# A nanobody against Williamsoniiplasma orotidine 5'-phosphate decarboxylase

The target is orotidine 5'-phosphate decarboxylase from Williamsoniiplasma.

Target sequence: MKSKPIIALDFSNQKDLDHFLNQFKNEKLFLKVGLELFVKFGSNIITQLKNQGHQIFIDLKLHDIPNTVENAFTNLIELNPDIITVHAAGGVDMLKNLRQIIDEHQASTKIFAVTILTSINNEVLSEQWKVNKTVEQQVLDFAQIAKSAQLDGVVCSVGEVEQIKQKFGSDFLCLTPGIRNHLKHSDQKRVATIQEAKQAKSDFIVVGREITKSSKPYETYLEIKKVWEENE

Starting nanobody, numbered sequentially along the chain: QVKLEESGGGLVQAGGSLRLSCAASGSSLRYFGVGWFRQAPGKEREFVADISAYKDSTYYADSVKGRFTIYRDNYKNTVYLQMNSLKPEDTAVYYCNALDAMTDEEYWGQGTQVTVSS

Modelled complex:
């Protein structure tokens, strides 16, 4: 069984967020709270959404010295999230104790590592970071760091899923944001993009403005969910 | 900030060819759905072609299918539109559009003029 599509929340105030969520009636969702929303509303938004019965992906991409990340992670675990992100670039020492923190709290939270931000192309990697690798190879090396630290998986593009699964096994999870890789011009393009994620064996998908800016967000969500959950 | 710069437009005779380029700075297009749109004077902007970030799946408007080819070069961080067998009705300003998979933010270039003379 596939997990629910994750909805990336992009609202700047509580009123718009509440209005959006009310359109889903009693549906229990899987919601992503990113840096902007978390900074705006603090941890209270997580508690509120969890109390409403939603699953929560806290997407803060933690990256700092190990003690700071471990303390921040512990505080986030107390909010009972379903997914937390960290940066693989922090290295094994930053990541190695996070599994133990989960186990000590008896939490079911999954940890995903971010590998390469979309702002980093081959030119930035080679010329500014001075790394003599392609972005593709660097993604795999970061995924190895995540695997070594016993993380559950990585955040990656749909195009990276197959090589990650081949190298690290099907149990190493892939969370793919941006399930709208084609521009807006028909529902057929949306279906094709979801089918690409299914074919690649993505474990989680994240959908943003296609749902949050829809005139009928609940109907849009249900259509996406049907295509995503449909057996192939 | 992502910046898109189109180039390769110009004046060409009917039946001729042009290759448009959309070069990006500030981010890798590898993670973007990238497309071309066009707008003739007094008309709405219309879809021409796009290419996905995943497996480079392509889609074309019926009016250009078979004549236009979209492809990407991730090494150069550039998406191309090869336009063959050009017709006067292809005359328009061509815009590159990129959709960020992570944020759903859209970015538009400033456009490049294509003029096909009969």
């Amino acid at each position: 069984m596939k997990s629910k599509p994750i909805i990336a929340l992009d609202f700047s105030n509580q009123k718009d967020l509440d209005h959006f969520l009310n359109q889903f009636k009693n549906e229990k969702l899987f919601l992503k709270v990113g840096l902007e929303l978390f900074v705006k509303f603090g941890s209270n938004i997580i508690t509120q959404l969890k109390n409403q019965g939603h699953q929560i992906f806290i997407d803060l991409k933690l990256h700092d010295i190990p003690n700071t990340v471990e303390n921040a992670f512990t505080n986030l675990i107390e909010l009972n999230p379903d997914i937390i992100t960290v940066h693989a670039a922090g290295g094994v020492d930053m990541l190695k104790n996070l599994r133990q923190i989960i186990d000590e709290h008896q939490a079911s939270t999954k940890i995903f590592a971010v590998t390469i931000l979309t702002s980093i192309n081959n030119e930035v990697l080679s010329e500014q970071w001075k790394v003599n690798k392609t972005v593709e190879q660097q993604v795999l090396d970061f995924a190895q760091i995540a695997k070594s630290a016993q993380l559950d998986g990585v955040v990656c593009s749909v195009g990276e899923v197959e090589q990650i699964k081949q190298k690290f096994g099907s149990d190493f999870l892939c969370l793919t944001p941006g399930i709208r890789n084609h521009l807006k011009h028909s529902d057929q393009k949306r279906v094709a993009t979801i089918q690409e994620a299914k074919q690649a064996k993505s474990d989680f998908i994240v959908v943003g403005r296609e749902i949050t800016k829809s005139s009928k967000p609940y109907e849009t969500y249900l259509e996406i969910k049907k295509v995503w959950e449909e057996n192939e | 900030q992502v910046k898109l710069e189109e180039s390769g437009g110009g004046l060409v005779q009917a039946g001729g060819s042009l290759r448009l380029s959309c070069a990006a700075s500030g981010s890798s297009l590898r993670y973007f759905g990238v497309g071309w749109f066009r707008q003739a004077p007094g008309k709405e902007r219309e879809f021409v072609a796009d290419i996905s970030a995943y497996k480079d799946s392509t889609y074309y408007a019926d009016s250009v299918k078979g004549r236009f080819t979209i492809y990407r070069d991730n090494y150069k961080n550039t998406v191309y539109l090869q336009m063959n067998s050009l017709k006067p009705e292809d005359t328009a300003v061509y815009y590159c559009n990129a959709l960020d998979a992570m944020t759903d933010e859209e970015y538009w270039g400033q456009g490049t003029q294509v003029t096909v003379s009969s």

All structures and effects on binding described here come from computer prediction, not from laboratory measurement.

## Positions in CDR3 and CDR2

In the p.Asp104Tyr variant, predicted recognition of the target is poorer than in the starting nanobody, which serves as the baseline. The substitution replaces a small acidic side chain in CDR3 with a large aromatic one. Neither molecule can be placed on the target with confidence, so no contact explains the difference. Asp104 is retained.

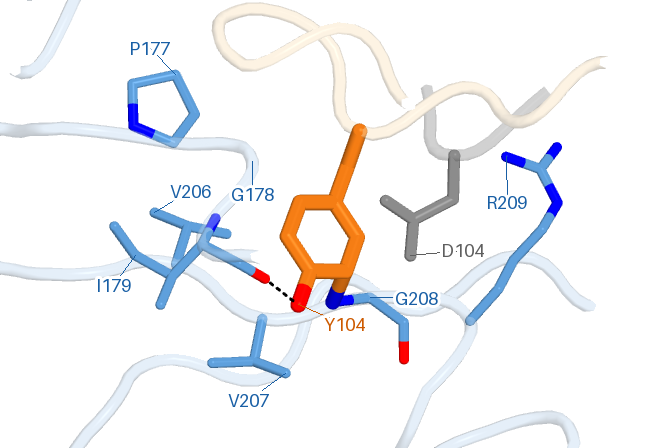
The p.Asp104Tyr substitution near target Pro177, Gly178 and Arg209, with the old side chain in gray, the new one in orange and target residues in blue. The close-ups each come from a single predicted structure, whose polar contacts are dashed; some don't hold up in repeat predictions, and the text doesn't count them.

Engineered into the baseline, p.Leu99Glu is predicted to loosen binding. Here a hydrophobic CDR3 residue gives way to a charged one. The position of the nanobody on the target remains uncertain, leaving no basis for a structural explanation, and the baseline keeps Leu99.

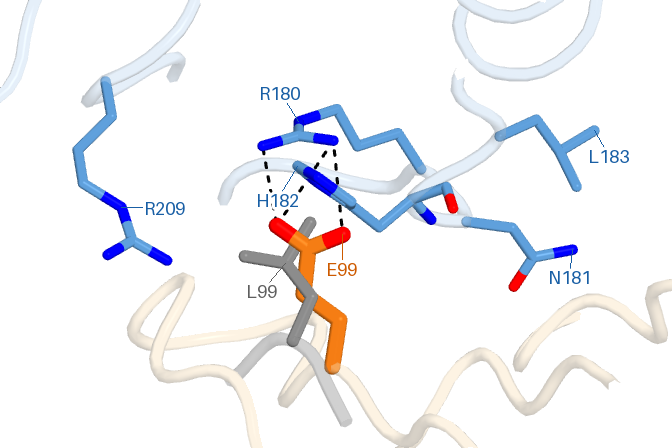
The p.Leu99Glu substitution with target Arg180, His182, Leu183 and Arg209.

Binding is predicted to improve with p.Asp50Trp, in CDR2. The model now settles on a placement for the nanobody, with Trp50 lying against target Leu183 and the loop residue Arg190. A broad indole ring suits both a leucine and the long hydrocarbon stem of an arginine, and it may supply an anchor that the short aspartate cannot. This design becomes the baseline.

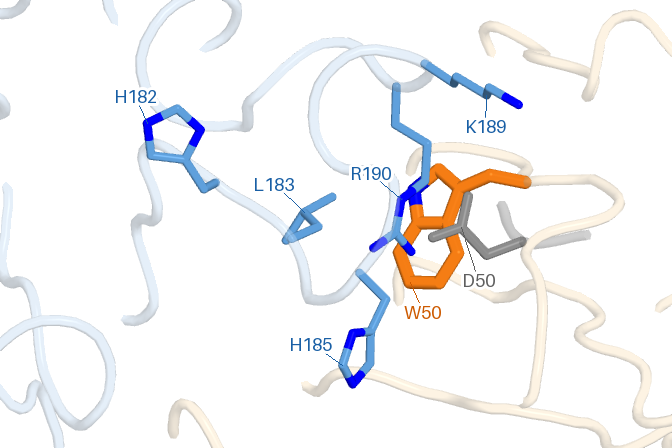
The p.Asp50Trp substitution with target His182, Leu183, Lys189 and Arg190.

In the p.Ala53Val variant, modelled recognition is better than in the baseline. Ala53, also in CDR2, only grazes Gly159 in a target helix, while valine reaches the neighboring Val158 as well. Both contacts are light, so extra nonpolar cover is at best a partial explanation. Val53 joins Trp50 in the baseline.

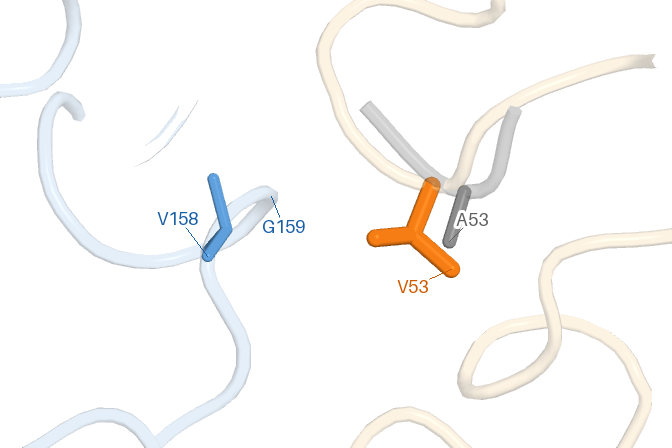
The p.Ala53Val substitution beside target Val158 and Gly159.

## CDR1 and the target's Thr118 loop

Introduced into the baseline, p.Ser27Asp leaves predicted binding about where it was. Ser27 in CDR1 makes a hydrogen bond to the backbone of target Thr118. Aspartate lacks the serine hydroxyl and instead rests against Thr118 and Ser119.

Meanwhile, the nanobody's CDR3 loses the contacts of Asp100 with target Thr118, Met102 with target Val155, and Asp104 with target Gly178. The new packing may offset these losses, but it brings no clear advantage, and Ser27 stays.

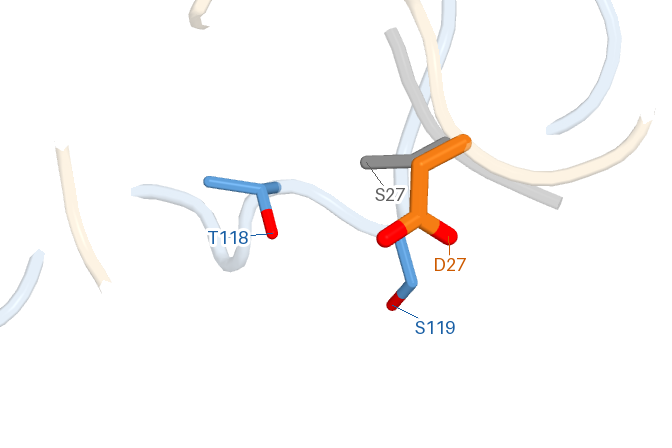
The p.Ser27Asp substitution beside target Thr118 and Ser119.

Computed binding is essentially unchanged with p.Gly26Pro. Gly26 in CDR1 just brushes target Ser119, whereas the proline variant makes a backbone hydrogen bond to target Asn121 in the same loop. Proline restricts the shape of a backbone, and the new bond comes with the loss of a salt bridge between nanobody Arg30 and target Glu136. The two effects may cancel. The baseline keeps Gly26.

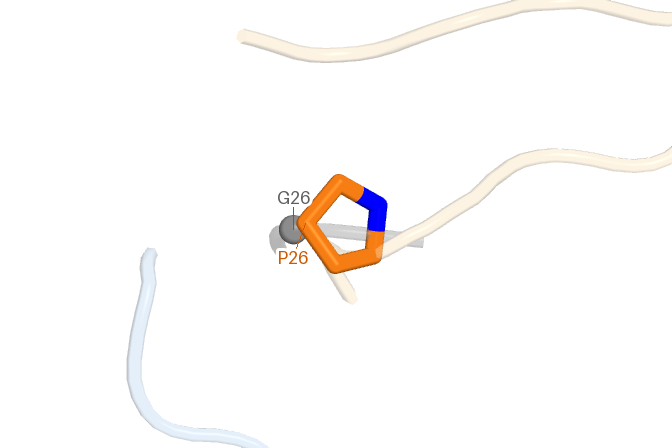
The p.Gly26Pro substitution, with no target residue close enough to be drawn.

## CDR2 and the facing helices

In the p.Val53Ile variant, predicted recognition roughly equals that of the baseline. The longer side chain sits more fully against target Val158, in place of valine's light contacts with Val158 and Gly159. Again, the salt bridge from nanobody Arg30 to target Glu136 disappears. Either branched side chain seems to suit this position, with no evident return on the additional carbon, and Val53 is kept.

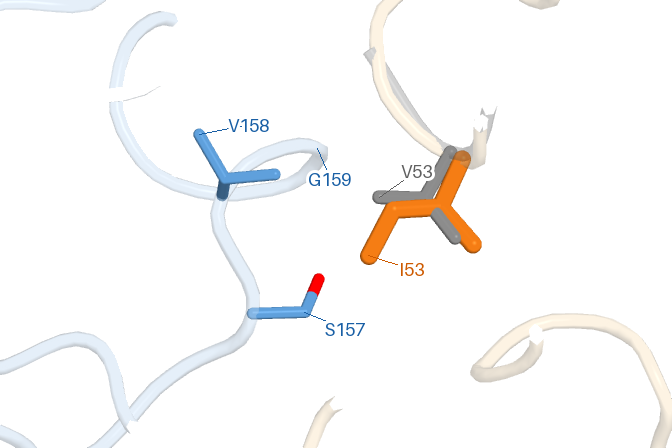
The p.Val53Ile substitution with target Ser157, Val158 and Gly159.

Built into the baseline, p.Tyr59Trp is expected to preserve binding at about the same level. Tyr59 in CDR2 leans on target Val191 and forms a hydrogen bond with the helical target residue Glu196. Tryptophan gives up that bond but covers both Arg190 and Val191 of the target loop. Wider packing appears to compensate for the missing hydroxyl, and the baseline continues with Tyr59.

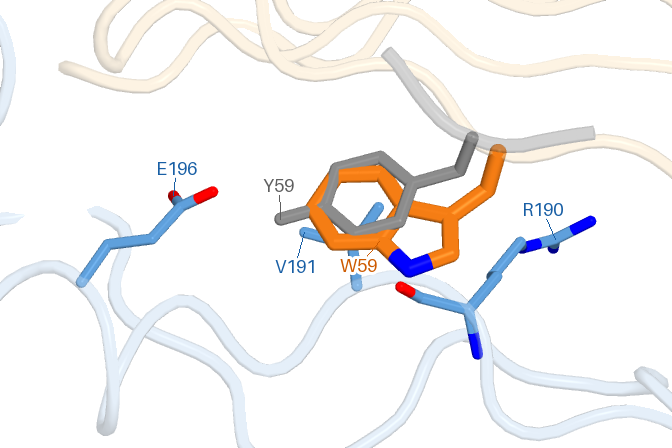
The p.Tyr59Trp substitution with target Arg190, Val191 and Glu196.

With p.Tyr54Gln and p.Glu105Gln together, predicted binding is severely impaired. Tyr54 in CDR2 spreads across the helical target residues Val158, Glu162, Glu196, Gln199 and Ala200, and makes a hydrogen bond to Glu162. Glutamine retains only the contact with Glu196. In CDR3, neutralizing Glu105 reduces its salt bridge with target Arg209 to a hydrogen bond.

Other nanobody residues shift too. Trp50 exchanges target Leu183 and Val191 for Arg190, Val53 gains packing with target Gly159 and Asp104 with target Arg180, and Tyr59 loses its bond to target Glu196. Both the missing ring and the missing charge could be costly, but this design cannot separate them. Neither substitution is kept.

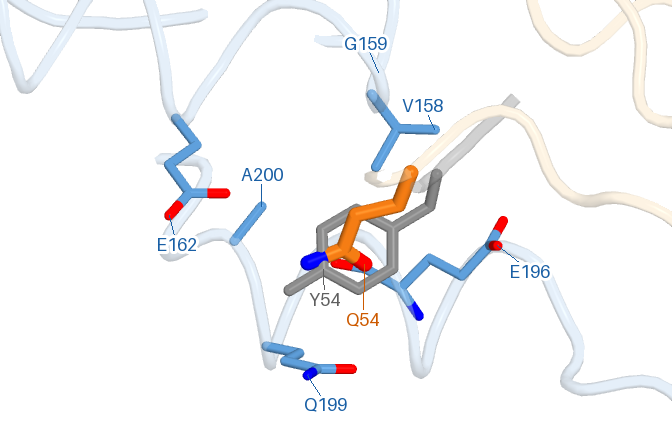
The p.Tyr54Gln substitution with target Val158, Glu162, Glu196, Gln199 and Ala200.

## CDR1 and CDR3 among the target's polar residues

In the variant combining p.Tyr31Phe and p.Ala101Tyr, modelled recognition is poorer than in the baseline. Tyr31 in CDR1 touches target Thr118, Val135, Ser157 and Glu160, with a hydrogen bond to Glu160. Phenylalanine, which has no hydroxyl, keeps only Thr118 and Val135.

In CDR3, Ala101 makes glancing contact with target Pro177 and Gly178. Tyrosine there reaches target Val158 and Thr193 and forms a main-chain hydrogen bond with Gly178. Elsewhere, nanobody Trp50 parts from target Val191, and framework Trp108 from target His185. The lost Glu160 bond or the added bulk could be responsible, and both substitutions are set aside.

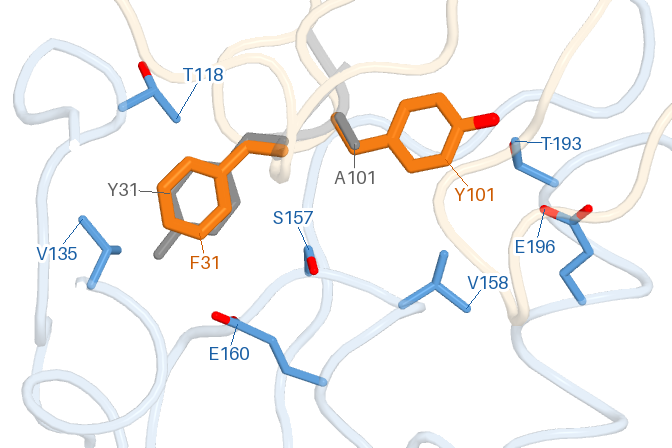
The p.Tyr31Phe and p.Ala101Tyr substitutions with target Thr118, Val135, Ser157, Val158, Glu160 and Thr193.

Placed in the baseline, p.Asp104Lys is predicted to loosen binding greatly. Asp104 in CDR3 lies against target Gly178, forms a salt bridge with target Arg180 and makes hydrogen bonds involving the backbone with target Arg209. With lysine, the model no longer finds a reliable placement for the nanobody.

A positive charge near these arginines is probably repelled. Since neutral tyrosine also fares worse in the starting nanobody, the loss of the small carboxylate may matter in its own right. Asp104 remains.

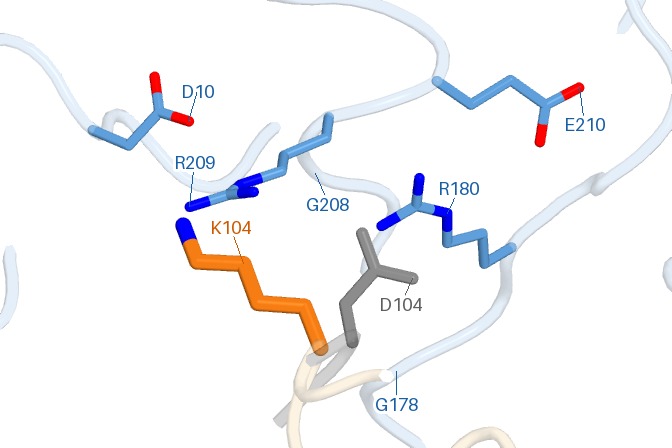
The p.Asp104Lys substitution with target Gly178, Arg180, Gly208 and Arg209.

With p.Ser28Thr and p.Leu99Gln together, binding is predicted to improve. In CDR1, Thr28 keeps serine's contact with target Asn121 but not its main-chain hydrogen bond with target Thr118. In CDR3, Leu99 rests against target Arg180, whereas Gln99 lies against target Lys184. A neutral amide may suit this basic loop, although the earlier result with glutamate suggests that polarity alone is not enough.

Nanobody Met102 gains a main-chain hydrogen bond with target Gly178, Asp104 gains a backbone hydrogen bond to target Lys184, and framework Phe47 meets target Leu183. Against this, Tyr59 loses its bond to target Glu196 and Asp104 its packing with target Gly178. The benefit may come from a reseated CDR3, but it cannot be assigned to either substitution. Both enter the baseline.

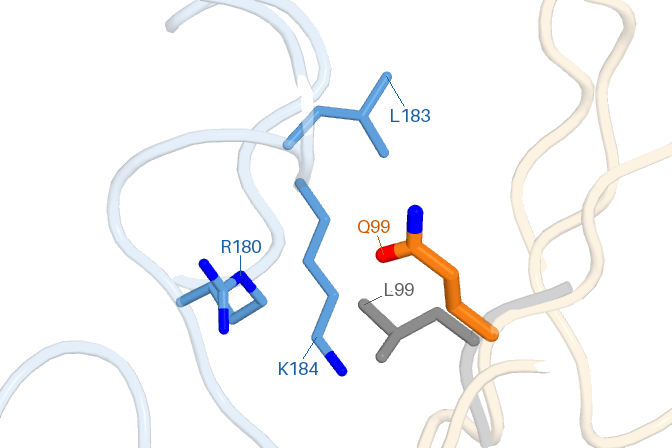
The p.Leu99Gln substitution with target Arg180, Leu183 and Lys184.

In the p.Glu105Ser variant, predicted recognition is far poorer than in the baseline. The salt bridge from CDR3 to target Arg209 is lost, and the short, neutral serine offers only a backbone hydrogen bond to target Arg180.

Nanobody Gln99 turns from target Lys184 to a hydrogen bond with Arg180, and Met102 loses its bond with target Gly178. Tyr59 leaves target Val191 while regaining its bond to Glu196, and Trp50 picks up target His182. Because this substitution stands alone, it points to the glutamate's charge and reach as important, consistent with the earlier design containing Gln105. Glu105 is retained.

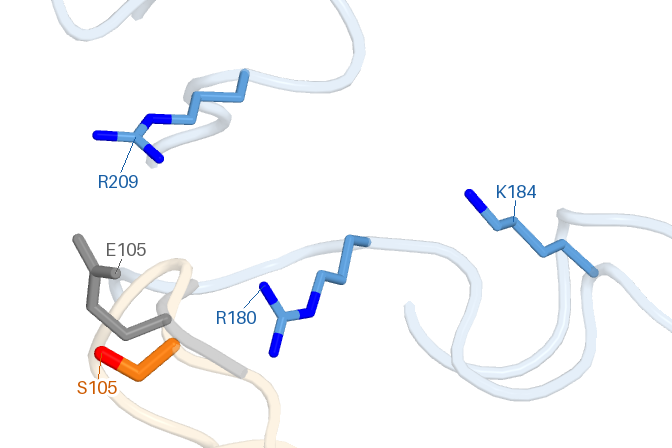
The p.Glu105Ser substitution with target Arg180, Lys184 and Arg209.

Engineered into the baseline, p.Arg30Tyr is predicted to tighten binding. In this baseline, Arg30 in CDR1 simply rests against target Val135. Tyrosine keeps that contact, extends to the helical target residues Glu136 and Glu160, and forms a hydrogen bond with Glu160. A ring tipped with a hydroxyl seems well matched to a patch that mixes nonpolar and acidic side chains.

Nanobody Tyr31 gives up its contact with Val135. Phe47 and Trp50 both leave target Leu183, and Phe47 settles against target Asp187, Lys189 and Arg190. Tyr30 is carried forward.

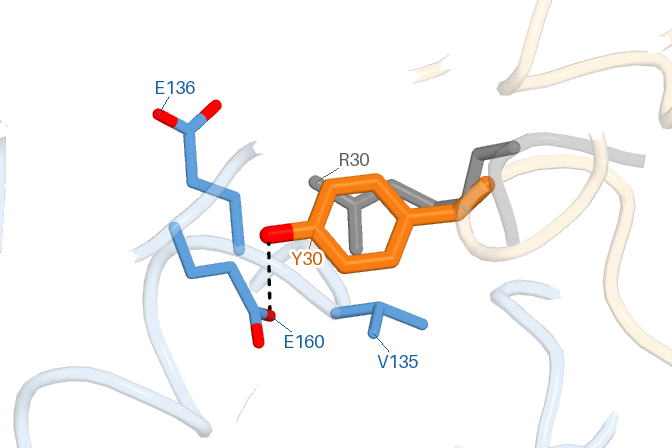
The p.Arg30Tyr substitution with target Val135, Glu136 and Glu160.

## The interface as a whole

The best design overall carries p.Ser28Thr, p.Arg30Tyr, p.Asp50Trp, p.Ala53Val and p.Leu99Gln. It is predicted to bind far better than the starting nanobody, and its interface is modelled with confidence.

Final sequence: QVKLEESGGGLVQAGGSLRLSCAASGSTLYYFGVGWFRQAPGKEREFVAWISVYKDSTYYADSVKGRFTIYRDNYKNTVYLQMNSLKPEDTAVYYCNAQDAMTDEEYWGQGTQVTVSS

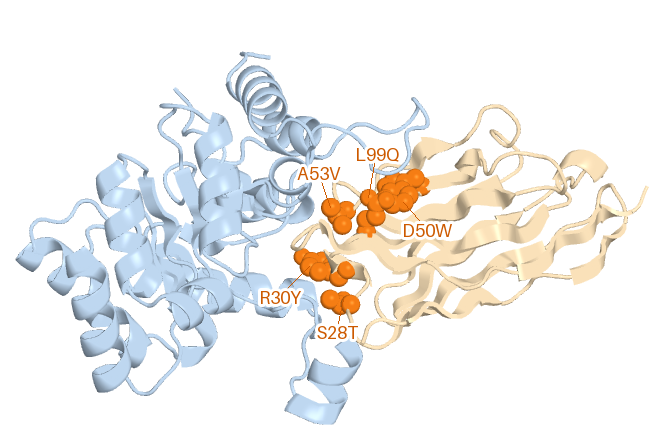
The whole final complex, with the target in pale blue, the nanobody in pale orange and side chains that differ from the start as orange spheres.

The predictions favor acidic residues in CDR3, with Asp104 facing target Arg180 and Lys184 and Glu105 facing target Arg209. Nearby, nanobody Met102 lies against the target's Cys156, Ser157 and Pro177 and bonds to the Gly178 backbone.

They also favor aromatic residues in CDR1 and CDR2. Tyr30 and Tyr31 form hydrogen bonds with target Glu160, and Tyr54 with target Glu162, although the support for positions 31 and 54 comes from paired substitutions. Trp50 and framework Phe47 cover target Arg190. Position 53 accepts valine or isoleucine and position 59 tyrosine or tryptophan, while Thr28 and Gln99 are supported only as a pair.

The changes that the predictions discourage most are reversing the charge at position 104, shortening and neutralizing Glu105, and replacing Tyr54 and Glu105 together with glutamine.